# Minibinder design against coenzyme F420 hydrogenase subunit delta

The target was coenzyme F420 hydrogenase subunit delta from Syntrophobacteraceae.

Target sequence: MNERSRLFSAAAVVLGCGNTLFGDDGFGPTVAEALATHALCPAHACVVDAGTAAADLLFDLVLSPQKPKALFIVDAVQMSGRNPGELFWLALEDIPAAKRADFLMHQFPSADLLRELAQEGGVKVAVLAVQAGWIPNHVAPGLSESVARAVPHAVEILLKALASERPAVA

Starting binder: PTPEESAAILAEGRRAIDETQAKIERKARENPGDYTREIYLEDQQEVLDLREKYLGKAYPDKWPKILSMIRRNREEI

Structure prediction before any mutation:
Amino acid sequence: MNERSRLFSAAAVVLGCGNTLFGDDGFGPTVAEALATHALCPAHACVVDAGTAAADLLFDLVLSPQKPKALFIVDAVQMSGRNPGELFWLALEDIPAAKRADFLMHQFPSADLLRELAQEGGVKVAVLAVQAGWIPNHVAPGLSESVARAVPHAVEILLKALASERPAVA
Amino acid sequence: PTPEESAAILAEGRRAIDETQAKIERKARENPGDYTREIYLEDQQEVLDLREKYLGKAYPDKWPKILSMIRRNREEI
Repeated sequence: MNERSRLFSAAAVVLGCGNTLFGDDGFGPTVAEALATHALCPAHACVVDAGTAAADLLFDLVLSPQKPKALFIVDAVQMSGRNPGELFWLALEDIPAAKRADFLMHQFPSADLLRELAQEGGVKVAVLAVQAGWIPNHVAPGLSESVARAVPHAVEILLKALASERPAVA
Repeated sequence: PTPEESAAILAEGRRAIDETQAKIERKARENPGDYTREIYLEDQQEVLDLREKYLGKAYPDKWPKILSMIRRNREEI
């Protein structure tokens, strides 16, 4: 059984993106794990620790004839004017500016792929971003204090968002 | 290619990419203080090349659009 087939059939998909080896870049996978084990996580949600495989999963979604109704990306970014640990919904057009050259842009989902899903796939695409406080230039796992404190808040935001994507089945 | 042939090509590509990523992760864990983002980006070029290869084989009719998205993303790096 192809484990990726659940991505195509779920009402909502949550992808925790990033690399836990590099400080705050581990935010997405950490949120995904916390959400997946949360008592209120709805059955209609497919929550995935995408880690470094996010790009592969996105190409699968773009190319699949069957797609989920909603896709939530969870990742760390660096944007001017935001404080470390701040959570916000990131507009797709702001994705290139949110990823500096030294922030391993390979890990963040391509704006073109996400736009393709939204425009041609009919998928509601939303990116929940945290402002990173620390992303080391070498392997150093662990979230900064401000980003770690954001994890439970991100879970609550996602639980609320997932409730609004509930399928119309009793 | 048929949908079944495309799926087989993508499965082969995923296996190759997973093996490459496992080697990269092992390299990173063996020398964590010396494994930089610059080295990580260099190591990830092999993954990007593999993805390009297998997507091109699996979806030749859609390849120009997919390729433009892949190359634009690489330029942002």

All structures and binding outcomes here came from computational prediction, not from measurement.

## Step 1: Position 51

The binder was changed from R to F at position 51, and predicted binding weakened. In helix 2, R51 had formed a salt bridge with target D56 and rested against target F59. Phenylalanine cannot pair with an acid, which may explain the loss, though the variant could not be placed reliably on the target. The starting design remained the incumbent, the best so far.

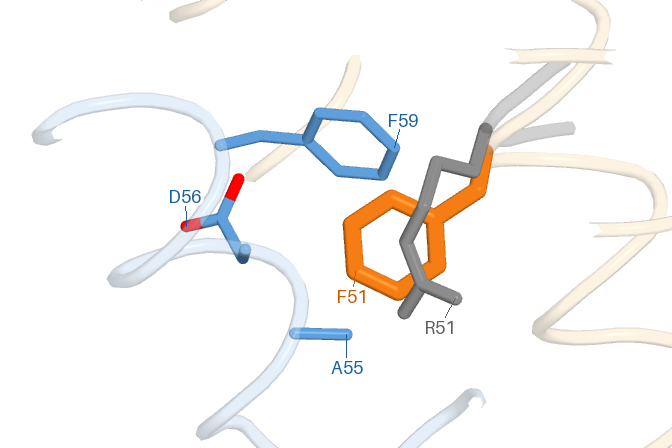
R to F at position 51 near target A55, D56 and F59, with the old side chain gray, the new one orange and target residues blue. The close-ups each come from a single predicted structure, whose polar contacts are dashed; some don't hold up in repeat predictions, and the text doesn't count them.

## Step 2: Position 21

Q to R at position 21 was modeled next, and it appeared to enhance binding. In helix 1, Q21 had only grazed target T52. The arginine hydrogen-bonded to T52, lay against target A53 and formed a salt bridge with target D56. Its length and positive charge probably suited this acidic spot. The variant became the incumbent.

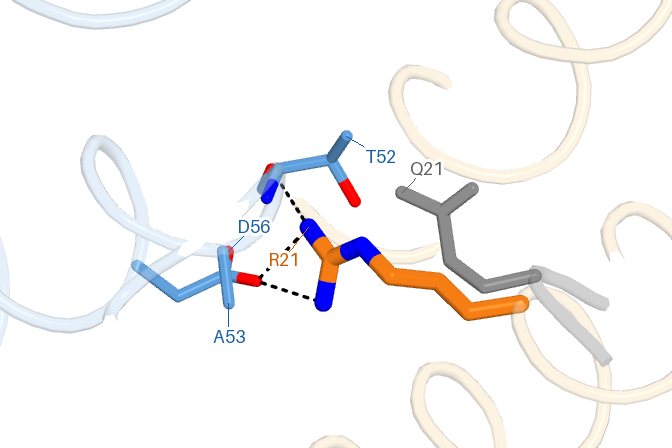
Q to R at position 21, with target T52, A53 and D56.

## Step 3: Position 14

The effect of R to H at position 14 on predicted binding was neutral. In helix 1, R14 had paired with target D60 but sat near the like charge of target R4. Histidine hydrogen-bonded to both, so losing a salt bridge may have been offset by relieving repulsion. The incumbent stayed.

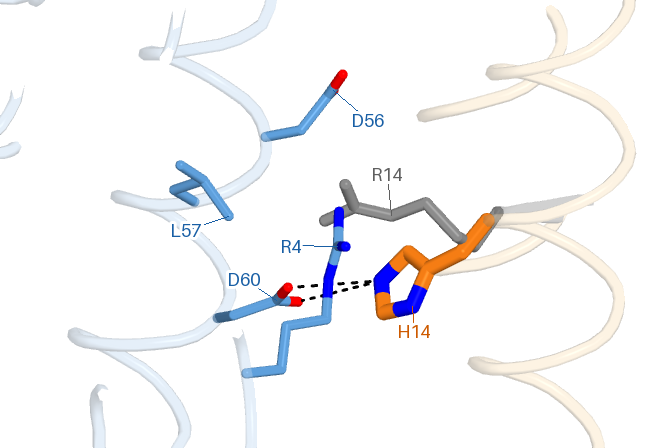
R to H at position 14, with target R4, D56 and D60.

## Step 4: Positions 35 and 70

With Y to W at position 35 and I to L at position 70, the binder was predicted to bind less readily. Loop residue Y35 had nestled against target F22 and V139, whereas tryptophan made no lasting contact. Nearby, binder R37 lost its backbone hydrogen bond to target N137. In helix 3, L70 still met target F59. The bulkier ring was the likelier culprit, although neither mutation was isolated. Both were dropped.

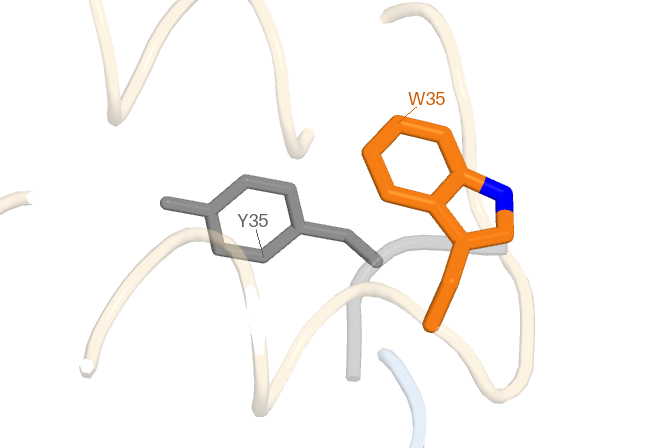
Y to W at position 35, with the old binder overlaid on the new pose and no target residue near enough to draw.

## Step 5: Positions 32 and 40

With P to A at position 32 and Y to F at position 40, predicted binding went up. A32, in helix 1, kept proline's contact with target V139. In helix 2, Y40 had only brushed the target, while F40 settled against target T52 and M105. Removing the hydroxyl may have let the ring sit closer, but alanine also suits helices, and the credit could not be divided. Both mutations entered the incumbent.

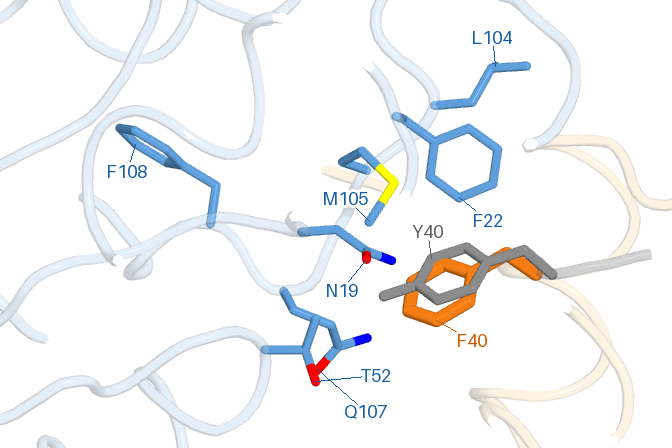
Y to F at position 40, with target residues including F22, T52 and M105.

## Step 6: Positions 33 and 55

The binder received G to R at position 33 and L to E at position 55, and predicted binding was severely impaired. G33, in helix 1, had skimmed target H138, and L55, in helix 2, had leaned on target F59. The variant had no dependable pose. A charge beside the hydrophobic F59 could have been costly, as could a large side chain replacing glycine. Neither was kept.

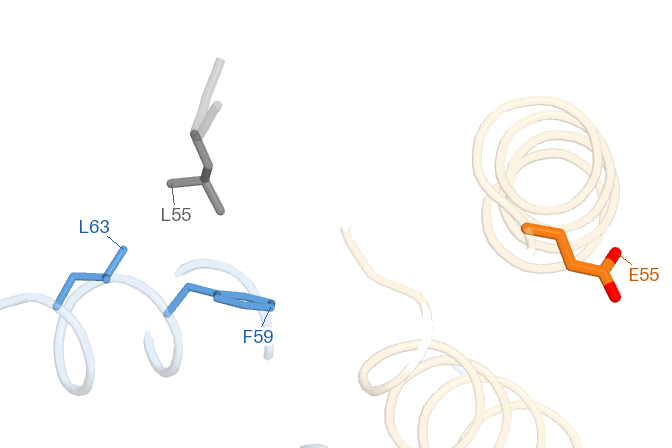
L to E at position 55 near target F59 and L63, with the variant overlaid on the earlier pose.

## Step 7: Position 55

L to F at position 55 was modeled, and it appeared to leave binding unaffected. The ring kept the contact with target F59 and also reached target L63, while binder R37 and R72 each lost a contact. This patch seemed to tolerate a larger hydrophobic residue without rewarding it. The incumbent was unchanged.

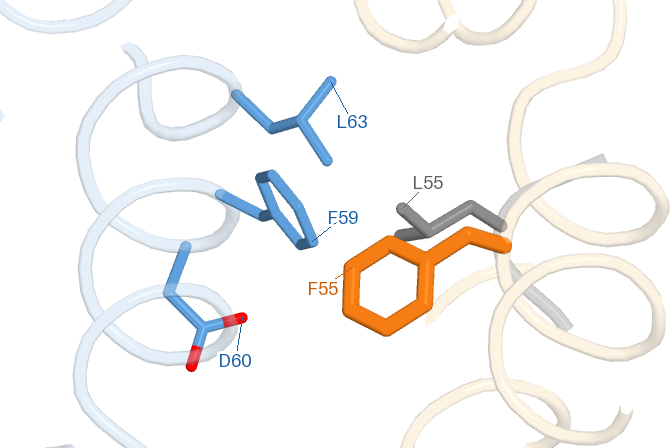
L to F at position 55, with target F59, D60 and L63.

## Step 8: Position 48

The predicted effect of L to H at position 48 was positive. In helix 2, leucine had hardly reached target Q107, whereas histidine lay against target F108. The binder shifted, bringing its L55 and K62 onto target L63 and its W63 onto target F59, while its K65 lost a salt bridge to target E116. The ring contact and fuller hydrophobic coverage plausibly outweighed the losses. This became the incumbent.

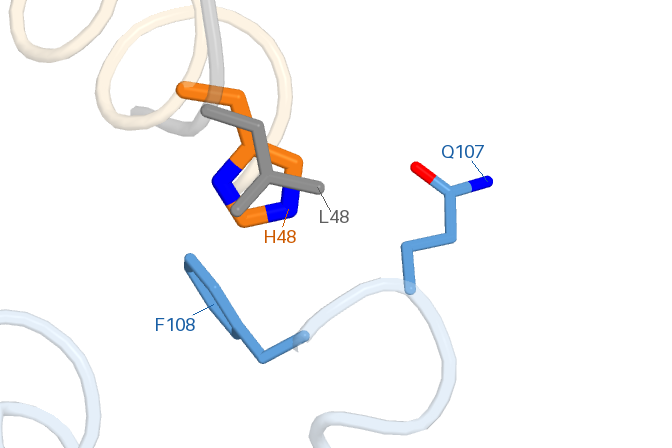
L to H at position 48, with target Q107 and F108.

## Step 9: Positions 37 and 51

Given R to Q at position 37 and R to K at position 51, the binder was predicted to bind far less readily. Q37, in helix 2, kept arginine's hydrogen bonds to the target backbone at P136 and N137 but no longer lay against I135. K51 still paired with target D56 but left target F59. The pose moved, undoing the hydrophobic contacts gained in step 8. Charge alone may not have sufficed at position 51, though either mutation could have been responsible. Both were discarded.

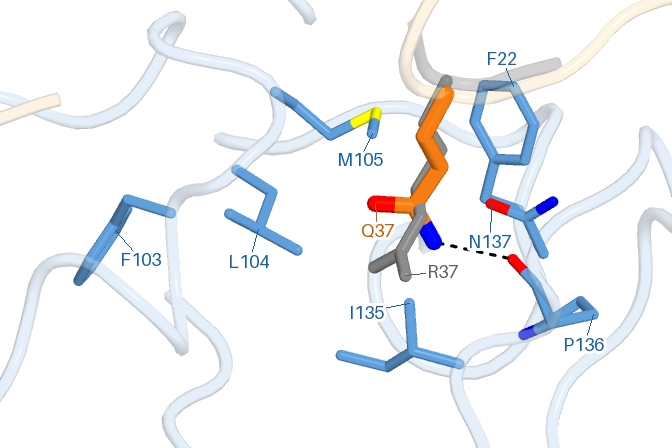
R to Q at position 37, with target residues including F22, M105, I135 and N137.

## Step 10: Positions 21, 40, 48 and 62

With R to D at position 21, F to Y at position 40, H to Q at position 48 and K to L at position 62, predicted binding fell steeply. D21 lost the salt bridge to target D56, Y40 traded target T52 for F22, and Q48 left target F108. In helix 3, L62 scarcely reached target L63. An acid near D56 was probably unfavorable, but the pose shifted and no single cause could be assigned. The incumbent stood.

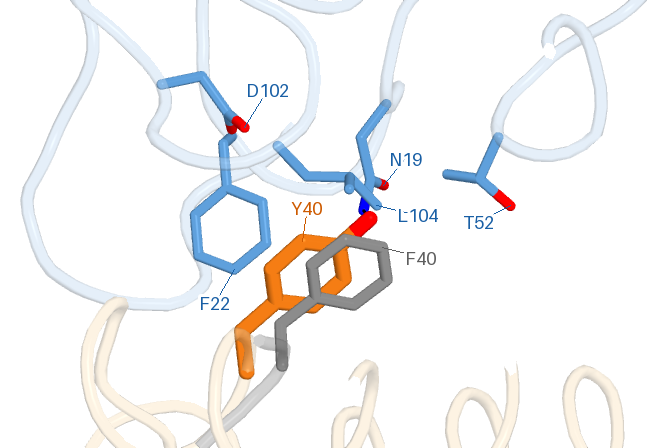
F to Y at position 40, with target residues including N19, F22 and T52.

## Step 11: Positions 17 and 62

The binder was changed from I to V at position 17 and from K to P at position 62, and a large predicted impairment followed. Position 17, in helix 1, only grazed target D56 either way. P62 lost lysine's contact with target L63, and binder R37, F40 and L55 each lost a contact as the pose moved. Proline may have distorted helix 3, though it was not tested alone. Neither mutation was retained.

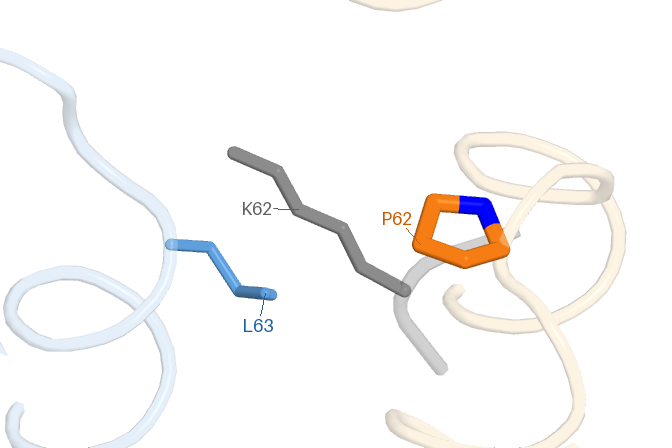
K to P at position 62, with target L63.

## Step 12: Positions 14, 51, 69 and 70

Four mutations were modeled together: R to E at position 14, R to H at position 51, M to R at position 69 and I to L at position 70. They appeared to impair binding. E14 paired with target R4 instead of D60, and H51 replaced the salt bridge to target D56 with hydrogen bonds to D56 and D60. In helix 3, R69 left target D112 to pair with E116, while L70 spread onto target F108, D112 and L113. These reasonable-looking contacts did not explain the decline, although two salt bridges to the D56 and D60 patch were gone. The incumbent stayed.

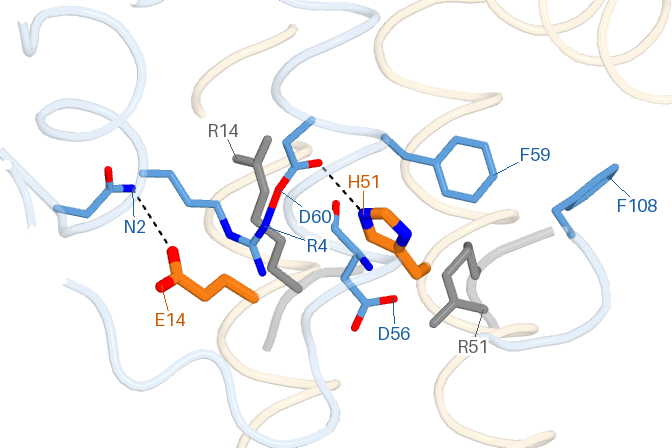
R to H at position 51 and R to E at position 14, with target residues including R4, D56, F59 and D60.

## Step 13: Position 34

D to K at position 34 had a neutral effect on predicted binding. Neither side chain at this helix 1 position held a target contact, which probably explained why reversing the charge mattered little. The mutation was not kept.

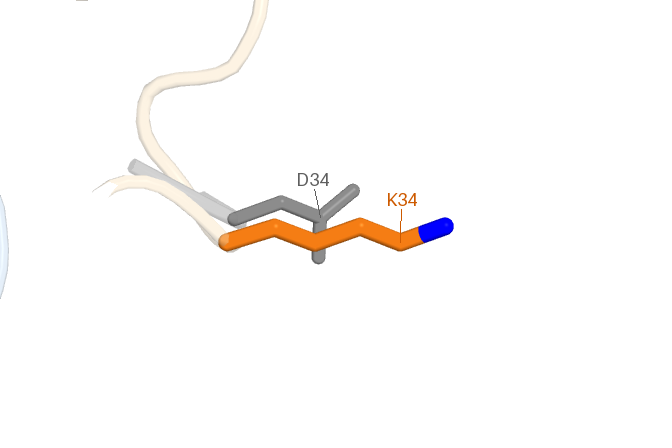
D to K at position 34, with no target residue near enough to draw.

## Step 14: Positions 55 and 70

Carrying L to F at position 55 and I to A at position 70, the binder was predicted to bind as before. F55 covered target F59 and L63 as leucine had. A70 kept target F59 but lost P109. Binder M69 gained contacts with target S110 and L113, and binder R72 replaced N73 as the partner of target D112. These exchanges seemed to balance, and the incumbent remained.

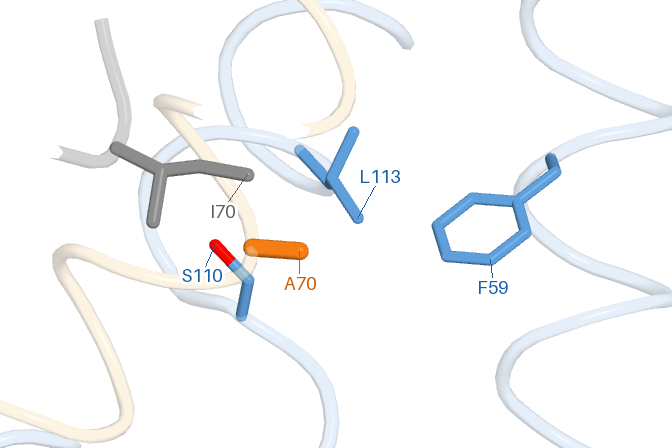
I to A at position 70 near target F59, S110 and L113, with the old binder overlaid on the new pose.

## Step 15: Position 41

With L to Y at position 41, predicted binding stayed put. In helix 2, leucine had skirted the target loop from L104 to H106. Tyrosine rested on target M105, but binder I66 lost target F59, perhaps canceling any benefit. The incumbent was retained.

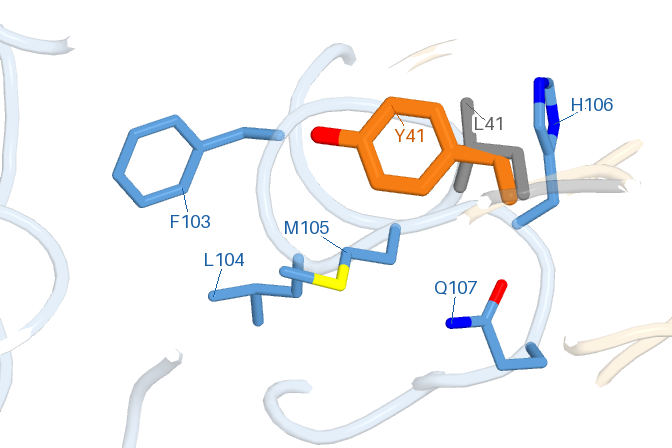
L to Y at position 41, with target F103 through Q107.

## Step 16: Positions 14, 41, 55 and 70

The binder received R to H at position 14, L to S at position 41, L to F at position 55 and I to A at position 70, and predicted binding was enhanced. H14 hydrogen-bonded to target R4 and D60, and S41 made no persistent contact. F55 and A70 both met target F59, and the pose shifted, with helix 3 exchanging contacts as in step 14. H14 had been neutral in an earlier incumbent, as had the F55 and A70 pair in step 14. The gain could have come from S41 or from the combination, and the contacts did not settle which. All four were kept.

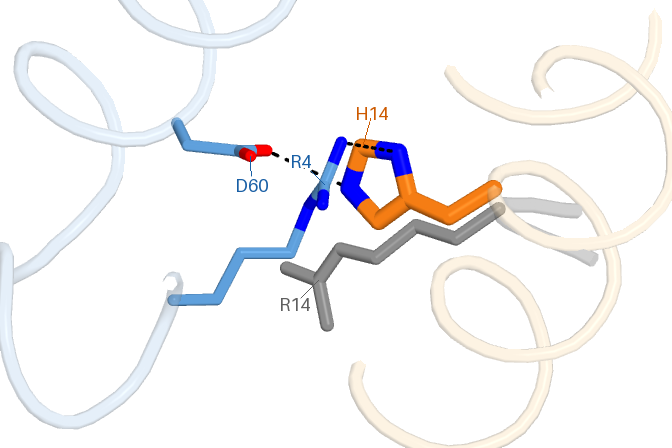
R to H at position 14, with target R4 and D60.

## The best design and what the target favored

The step 16 variant was the best overall. It combined the mutations from steps 2, 5, 8 and 16, had a confidently modeled interface and was predicted to bind far better than the starting design.

Final binder: PTPEESAAILAEGHRAIDETRAKIERKARENAGDYTREIFSEDQQEVHDLREKYFGKAYPDKWPKILSMARRNREEI

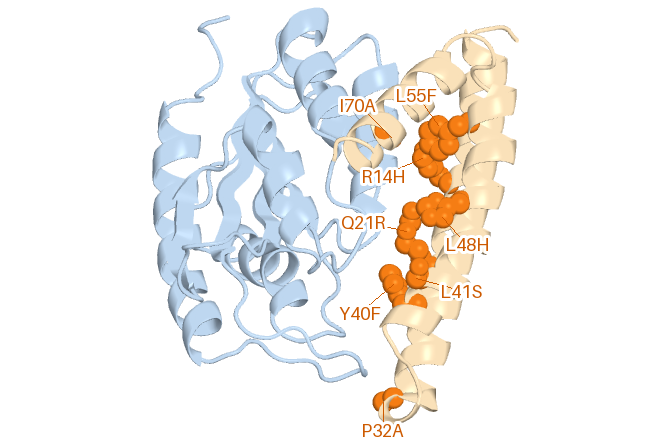
The final complex, with the target pale blue, the binder pale orange and side chains that differ from the start as orange spheres.

The predictions favored arginines at binder positions 21 and 51, both paired with target D56. Every variant that replaced either one fared worse, though most carried other mutations. Between target R4 and D60, position 14 accepted histidine as well as arginine.

Target F59 and L63 favored nonpolar cover, supplied by binder F55, Y59, W63, I66, A70 and the hydrocarbon stem of K62. Leucine or phenylalanine served at position 55, and alanine was enough at position 70. Further along helix 3, M69 lay against target L113 and R72 paired with target D112.

At the target's loops, the favored designs used Y35 against F22 and V139, R37 bonded through its backbone to N137, and F40 against T52. Histidine at position 48 helped when introduced, although its contact with target F108 was not evident in the final model.

The predictions argued against phenylalanine at position 51. From combined mutations only, they also cautioned against acids at positions 21 and 55, tryptophan at position 35 and proline at position 62.